User: The target is a cupin domain-containing protein.

Target sequence: MIDHEENIKSIELRGDSLKNIKKQILIGPKDGFNGYMRMFTIGENGYTPYHTHDWYHVNYVTEGKGILRLGETENKLEKGSIAYVSPGMKHQFINTGKGDLKLLCLVPEKGDSY

Starting minibinder sequence: SYTVTIDPEELLREGYSPEEIAQIYRQKTERERIKHQQVTRLDRELEKMTDDEVYRFVMSLMNF

Computed backbone of the complex, before any changes:
């Protein structure tokens, strides 16, 4: 399988705990991958929930600038930033720049399974 | 491609059943698909899913 992110449906998420979030599911188990590769596009002033879950994720920042909160520590993000978020670690992605903050997110199957 | 907007937590608070949530998501997707004249890989996968599977997909969207 080969495709392009521009061909993948975006899902704009609304909720009280988040702001300006679009999610794309790029690759999953139906493609033969043992997990999910997702793209998050966080618009200006946008943020993900500040939360925990019992699976890890791996992140790569493809565009923009922001902050990753890991527990009580704030870590700057920029294009090329990498992160490993351990199971149970409280975390939040925050767009602090102009334009979009885009990041890949790889999770095990249980992290996005349905 | 196109964008579908959804608030899974709001749908739960309003008391929609899993079947109703699945149908809401299918209707939103169909509306955008017709408007943009596009069928994505995910749309084709969702067509093969049961309502319970679509419901679980919608709930999983809040996994960050």
């Amino acid at each position: 399988m080969i495709d392009h992110e521009e061909n993948i449906k975006s899902i704009e998420l609304r909720g009280d705990s988040l702001k300006n979030i679009k999610k794309q599911i790029l690759i999953g188990p139906k493609d033969g991958f043992n997990g999910y590769m997702r793209m998050f596009t966080i618009g200006e002033n946008g943020y993900t929930p500040y939360h925990t879950h019992d699976w890890y994720h791996v992140n790569y920042v493809t565009e923009g600038k922001g902050i990753l909160r890991l527990g009580e520590t704030e870590n700057k993000l920029e294009k090329g930033s990498i992160a490993y978020v351990s199971p149970g670690m409280k975390h939040q992605f925050i767009n602090t720049g102009k334009g979009d903050l885009k990041l890949l997110c790889l999770v095990p199957e249980k992290g996005d399974s349905y | 491609s196109y964008t579908v907007t959804i608030d899974p937590e709001e749908l739960l608070r309003e008391g929609y059943s899993p079947e109703e949530i699945a149908q809401i998501y299918r209707q939103k997707t169909e509306r955008e698909r017709i408007k943009h004249q596009q069928v994505t890989r995910l749309d084709r996968e969702l067509e093969k899913m049961t309502d319970d599977e679509v419901y679980r997909f919608v709930m999983s969207l809040m996994n960050f």

Reply: All structures and binding outcomes discussed here are computed predictions, not measurements.

User: Does Ser1Tyr disrupt the binder's association with the target?

Reply: Yes, predicted association weakens. At the binder's N-terminus, tyrosine keeps the backbone pairing with target Glu6 but loses serine's hydrogen bonds to the backbone of target Ile8 and Lys9. A short side chain probably places its hydroxyl better here.

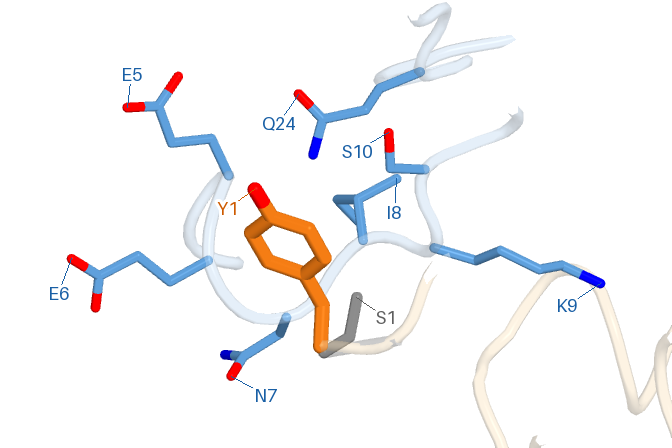
Ser1Tyr near target Glu6, Ile8 and Lys9, with the old side chain gray, the new one orange and target residues blue. These views use one predicted model apiece and draw its polar contacts as dashes; only those that persist from model to model count as bonds in the text.

User: Is the Asp7Asn candidate going to bind worse?

Reply: No, it is predicted to bind about equally. Either residue on the binder's strand rests against target Arg14, so the negative charge seems dispensable. The starting design remains the reference.

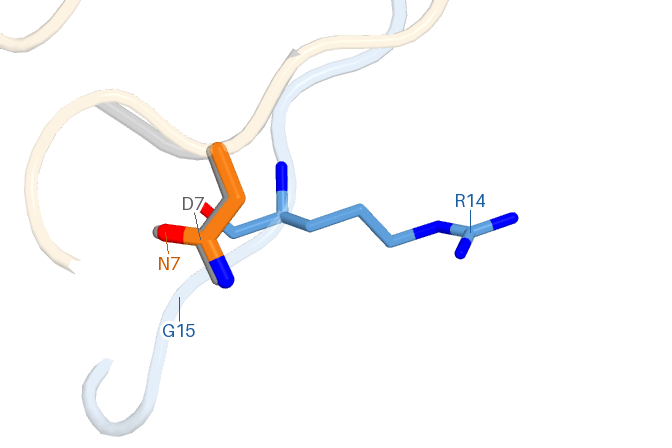
Asp7Asn beside target Arg14 and Gly15.

User: I'm deciding whether to order Glu9Asp. Does it bind better or worse than the reference?

Reply: Better; predicted binding improves, and it becomes the reference. In the binder's first helix, glutamate only grazes target Gly15, Asp16 and Ser17, and the shorter aspartate makes no lasting contact. The contacts do not explain the gain.

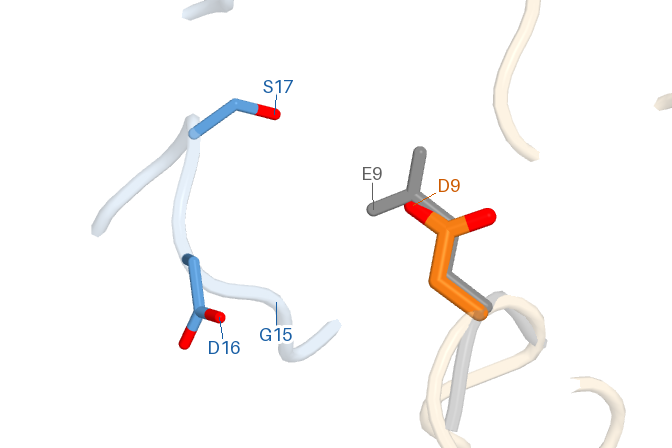
Glu9Asp with target Gly15, Asp16 and Ser17.

User: Does Asn63Trp disrupt association?

Reply: No, modelled association is essentially unaffected, so the reference stays. Both residues in the binder's tail touch target Trp55 and hydrogen-bond through their backbone to target Lys23 and Arg38. The large ring trades contact with target Gly111 for His51 and His53, apparently an even exchange. Binder Thr40 also leaves target Lys9.

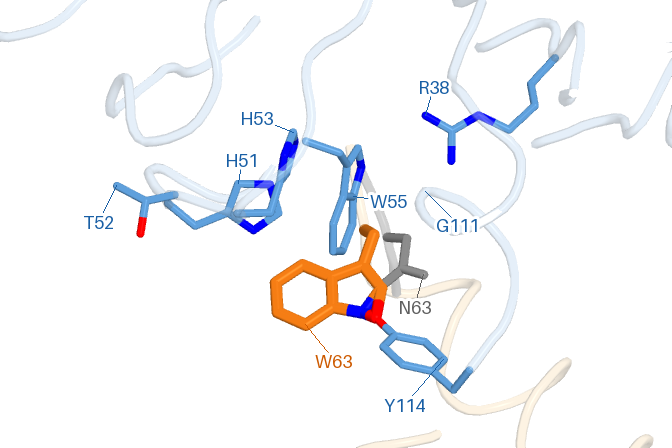
Asn63Trp among target His51, His53, Trp55 and Gly111.

User: Will Phe57Tyr bind worse?

Reply: Yes, it is expected to bind worse. Phenylalanine in the binder's fourth helix lies against target Ile11, Ile25 and Tyr114, while tyrosine retains only Tyr114. Its hydroxyl probably suits the nonpolar isoleucine patch poorly.

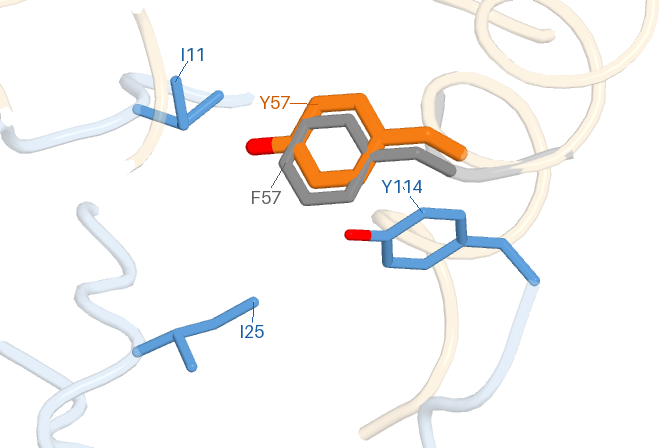
Phe57Tyr with target Ile11, Ile25 and Tyr114.

User: Does Thr40Gln bind better or worse than the reference?

Reply: Far worse; predicted binding drops sharply. Threonine in this binder loop touches target Lys9, whereas the longer glutamine only skims target Asn7 and Ile8. Binder Ser1 and Leu42 also lose their contacts with that lysine. Since Asn63Trp sheds the threonine contact harmlessly, a wider disturbance may be responsible.

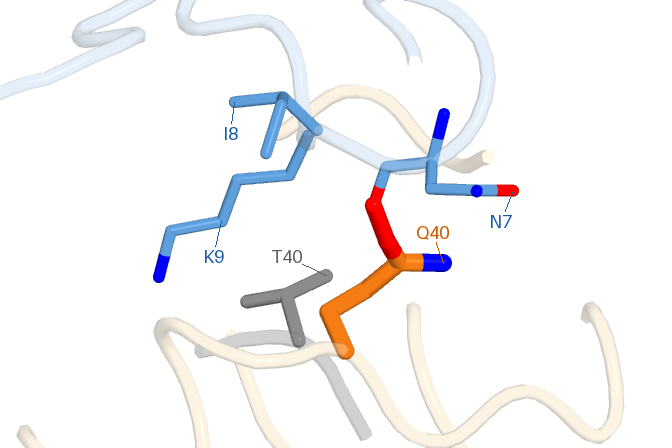
Thr40Gln near target Asn7, Ile8 and Lys9.

User: Does Leu42Gln+Asn63Trp disrupt association?

Reply: No, predicted association is promoted, and both substitutions join Glu9Asp in the reference. In the binder's third helix, Gln42 meets target Ile8 where leucine meets Lys9. Binder Trp63 again lies against target His51, His53 and Trp55. Because Asn63Trp alone is neutral, the polar Gln42 seems to make the difference, by itself or together with tryptophan.

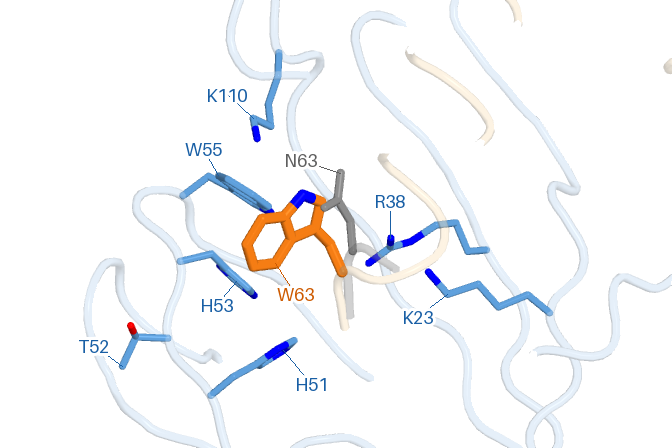
Asn63Trp, one of the paired substitutions, with target His51, His53 and Trp55.

User: Is Arg41Phe+Gln42Ser going to bind worse?

Reply: Yes, worse in the prediction. Binder Arg41 forms salt bridges with target Asp3 and Asp31 and a hydrogen bond to the backbone of target Leu26. Uncharged phenylalanine supplies none of these, and binder Ser42 loses glutamine's contact with target Ile8. Either substitution could contribute.

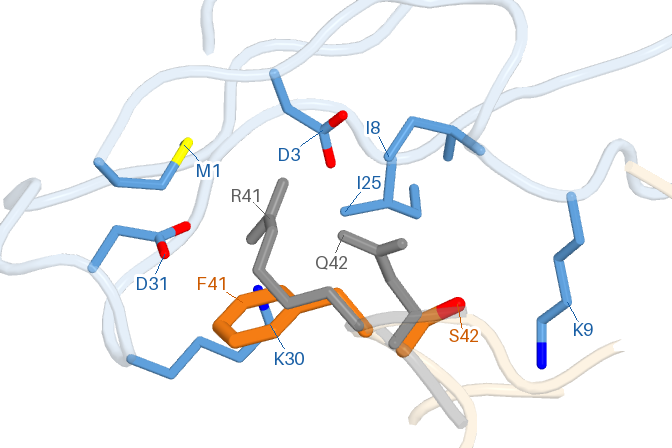
Arg41Phe+Gln42Ser near target Asp3, Ile8 and Asp31.

User: I'm considering ordering Gln27Glu. Is it better or worse?

Reply: Neither; computed binding is about the same, and the reference is unchanged. This position in the binder's second helix has no persistent target contact with either residue, which may be why the added charge matters little.

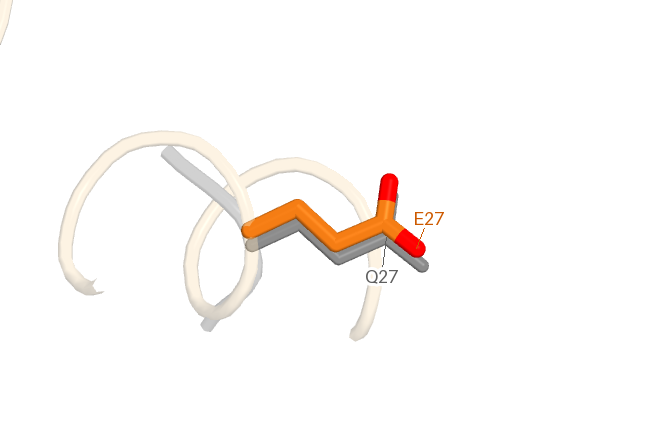
Gln27Glu, with no target residue close enough to draw.

User: Does Pro8Glu disrupt association?

Reply: Yes, modelled association is disrupted. In the binder's first helix, glutamate gains a backbone hydrogen bond with target Arg14 but gives up proline's contact with target Leu13. The bond probably cannot compensate for putting a charge beside that nonpolar side chain.

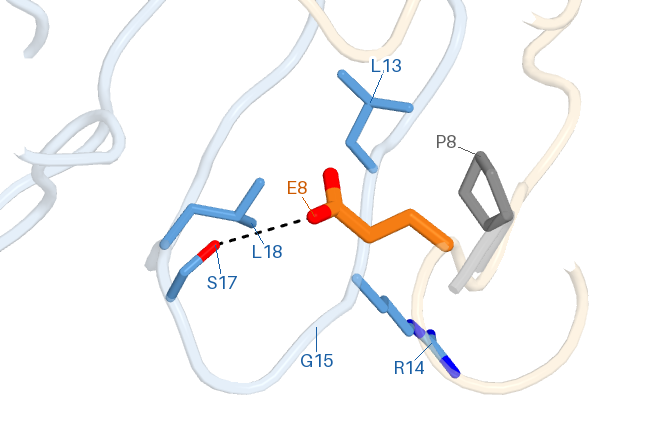
Pro8Glu beside target Leu13 and Arg14.

User: Will the Asp7Glu+Leu61Ile candidate bind worse?

Reply: Yes, it is predicted to bind worse. Binder Glu7 still touches target Arg14 but brings its charge near target Asp16. In the binder's fourth helix, Ile61 keeps leucine's contacts with target Ile11 and Leu13, yet binder Met62 and Phe64 lose target Leu18. Repulsion, altered branching or both could be responsible.

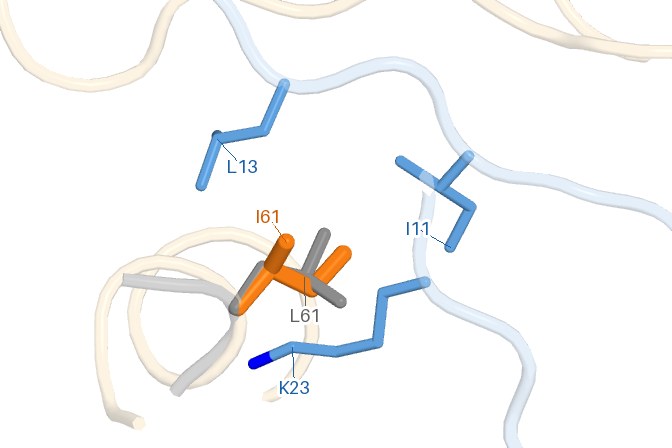
Leu61Ile with target Ile11, Leu13 and Lys23.

User: Is Tyr2Pro+Phe57Leu better or worse than the reference?

Reply: Much worse; expected binding drops steeply. Binder Pro2 loses tyrosine's packing against target Lys9, and neighboring Ser1 loses its backbone pairing with target Glu6. Binder Leu57 reaches target Ile25 but no longer Ile11. Both aromatic rings go at once, so their effects cannot be separated.

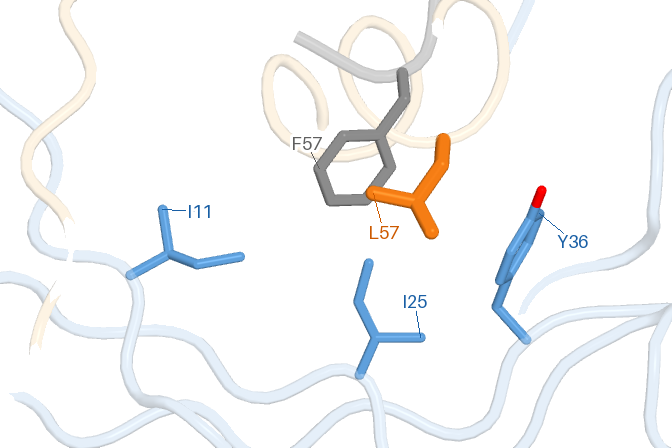
Phe57Leu with target Ile11, Ile25 and Tyr36.

User: Does Thr5Leu+Leu61Glu disrupt association?

Reply: Yes, predicted association is severely disrupted. On the binder's strand, Leu5 lacks the hydroxyl for threonine's hydrogen bond to target Glu12. Binder Glu61 leaves target Leu13 and sets a charge against target Ile11 and Ile25. Both changes are plausibly costly.

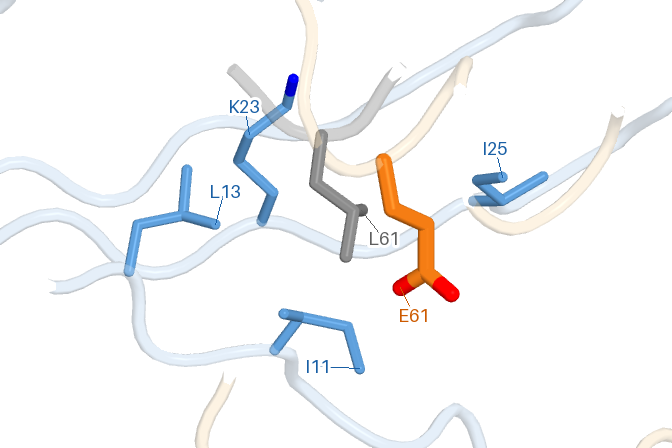
Leu61Glu among target Ile11, Leu13 and Ile25.

User: Is Tyr25Ile going to bind worse?

Reply: Yes, modelled binding is worse. Tyrosine reaches from the binder's second helix to hydrogen-bond with target Lys9. Isoleucine, shorter and nonpolar, makes no stable target contact, suggesting that this bond is useful.

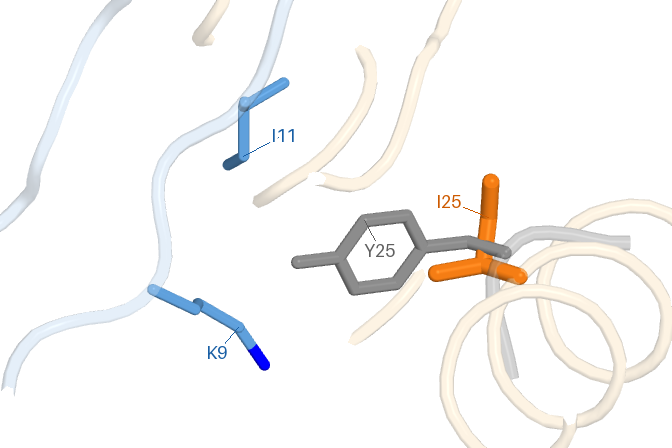
Tyr25Ile near target Lys9 and Ile11.

User: If I order Arg56Asn+Leu61Val, should I expect better or worse binding?

Reply: Far worse; predicted binding falls sharply. Binder Asn56 still touches target Tyr114, and binder Val61 still touches target Ile11 and Leu13, although binder Phe64 loses target Leu18. Valine may fill the space less well, but the contacts hardly explain so large a drop, and neither substitution is isolated.

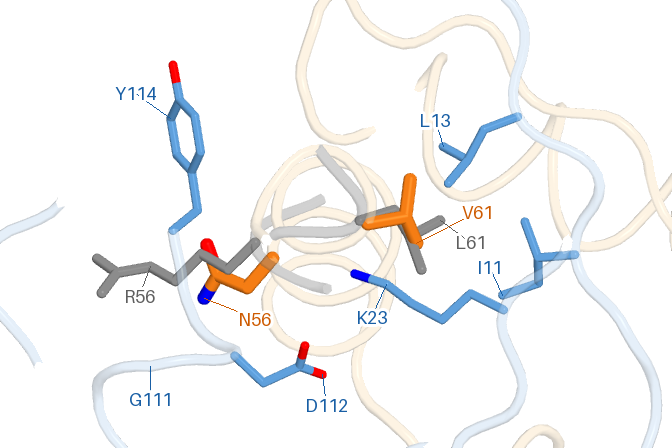
Arg56Asn+Leu61Val with target Ile11, Leu13 and Tyr114.

User: Does Pro8Leu disrupt association?

Reply: No, predicted association is promoted, making this candidate the reference. Binder Leu8 keeps proline's contact with target Leu13 and adds a backbone hydrogen bond with target Arg14, plausibly through the amide hydrogen that proline lacks. Glutamate gains that bond too yet fares worse, so the benefit probably depends on keeping the nonpolar packing.

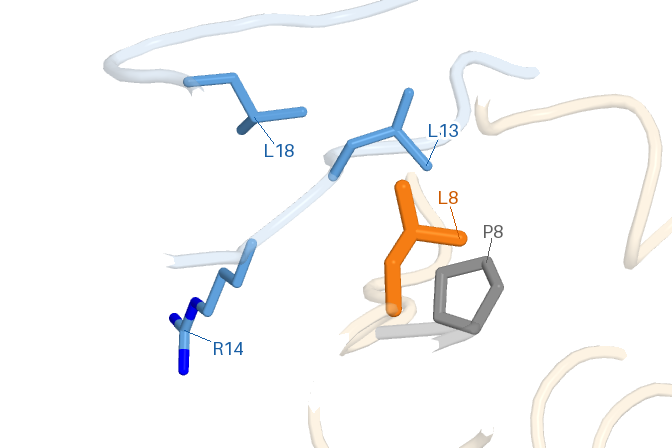
Pro8Leu beside target Leu13, Arg14 and Leu18.

User: Which design is best overall, and what does this target want from a binder?

Reply: The best carries Pro8Leu+Glu9Asp+Leu42Gln+Asn63Trp. It is predicted to bind far better than the starting design, with a confidently modelled interface.

Final sequence: SYTVTIDLDELLREGYSPEEIAQIYRQKTERERIKHQQVTRQDRELEKMTDDEVYRFVMSLMWF

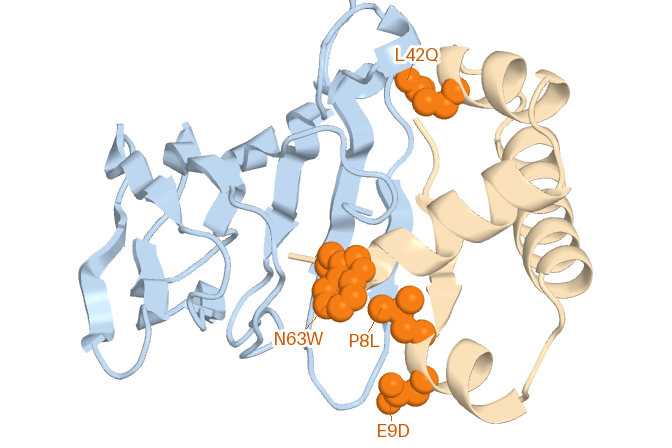
The final complex, with the target pale blue, the binder pale orange and the side chains of Pro8Leu+Glu9Asp+Leu42Gln+Asn63Trp as orange spheres.

The predictions favor a binder whose N-terminal segment pairs backbone to backbone along target Glu6 to Arg14, with a small hydroxyl side chain at position 1 and a nonpolar leucine at position 8. They also favor binder Phe57 and Leu61 against the hydrophobic patch of target Ile11, Leu13 and Ile25. Binder Phe64 nestles among target Leu18, Ile21, Phe40 and their neighbors, though no candidate varies it.

Among the binder's polar residues, the predictions support keeping Tyr25 for its hydrogen bond to target Lys9, and probably Arg41 for target Asp3 and Asp31. Binder Asp9, Thr40 and Gln42 (alongside Trp63) are preferred for less clear reasons, while Asp7Asn, Gln27Glu and Asn63Trp are tolerated.

They disfavor a bulky ring at binder position 1, glutamate at 8, glutamine at 40 and an added hydroxyl at 57. Charged or beta-branched residues at 61 also look best avoided, although that evidence comes only from paired substitutions.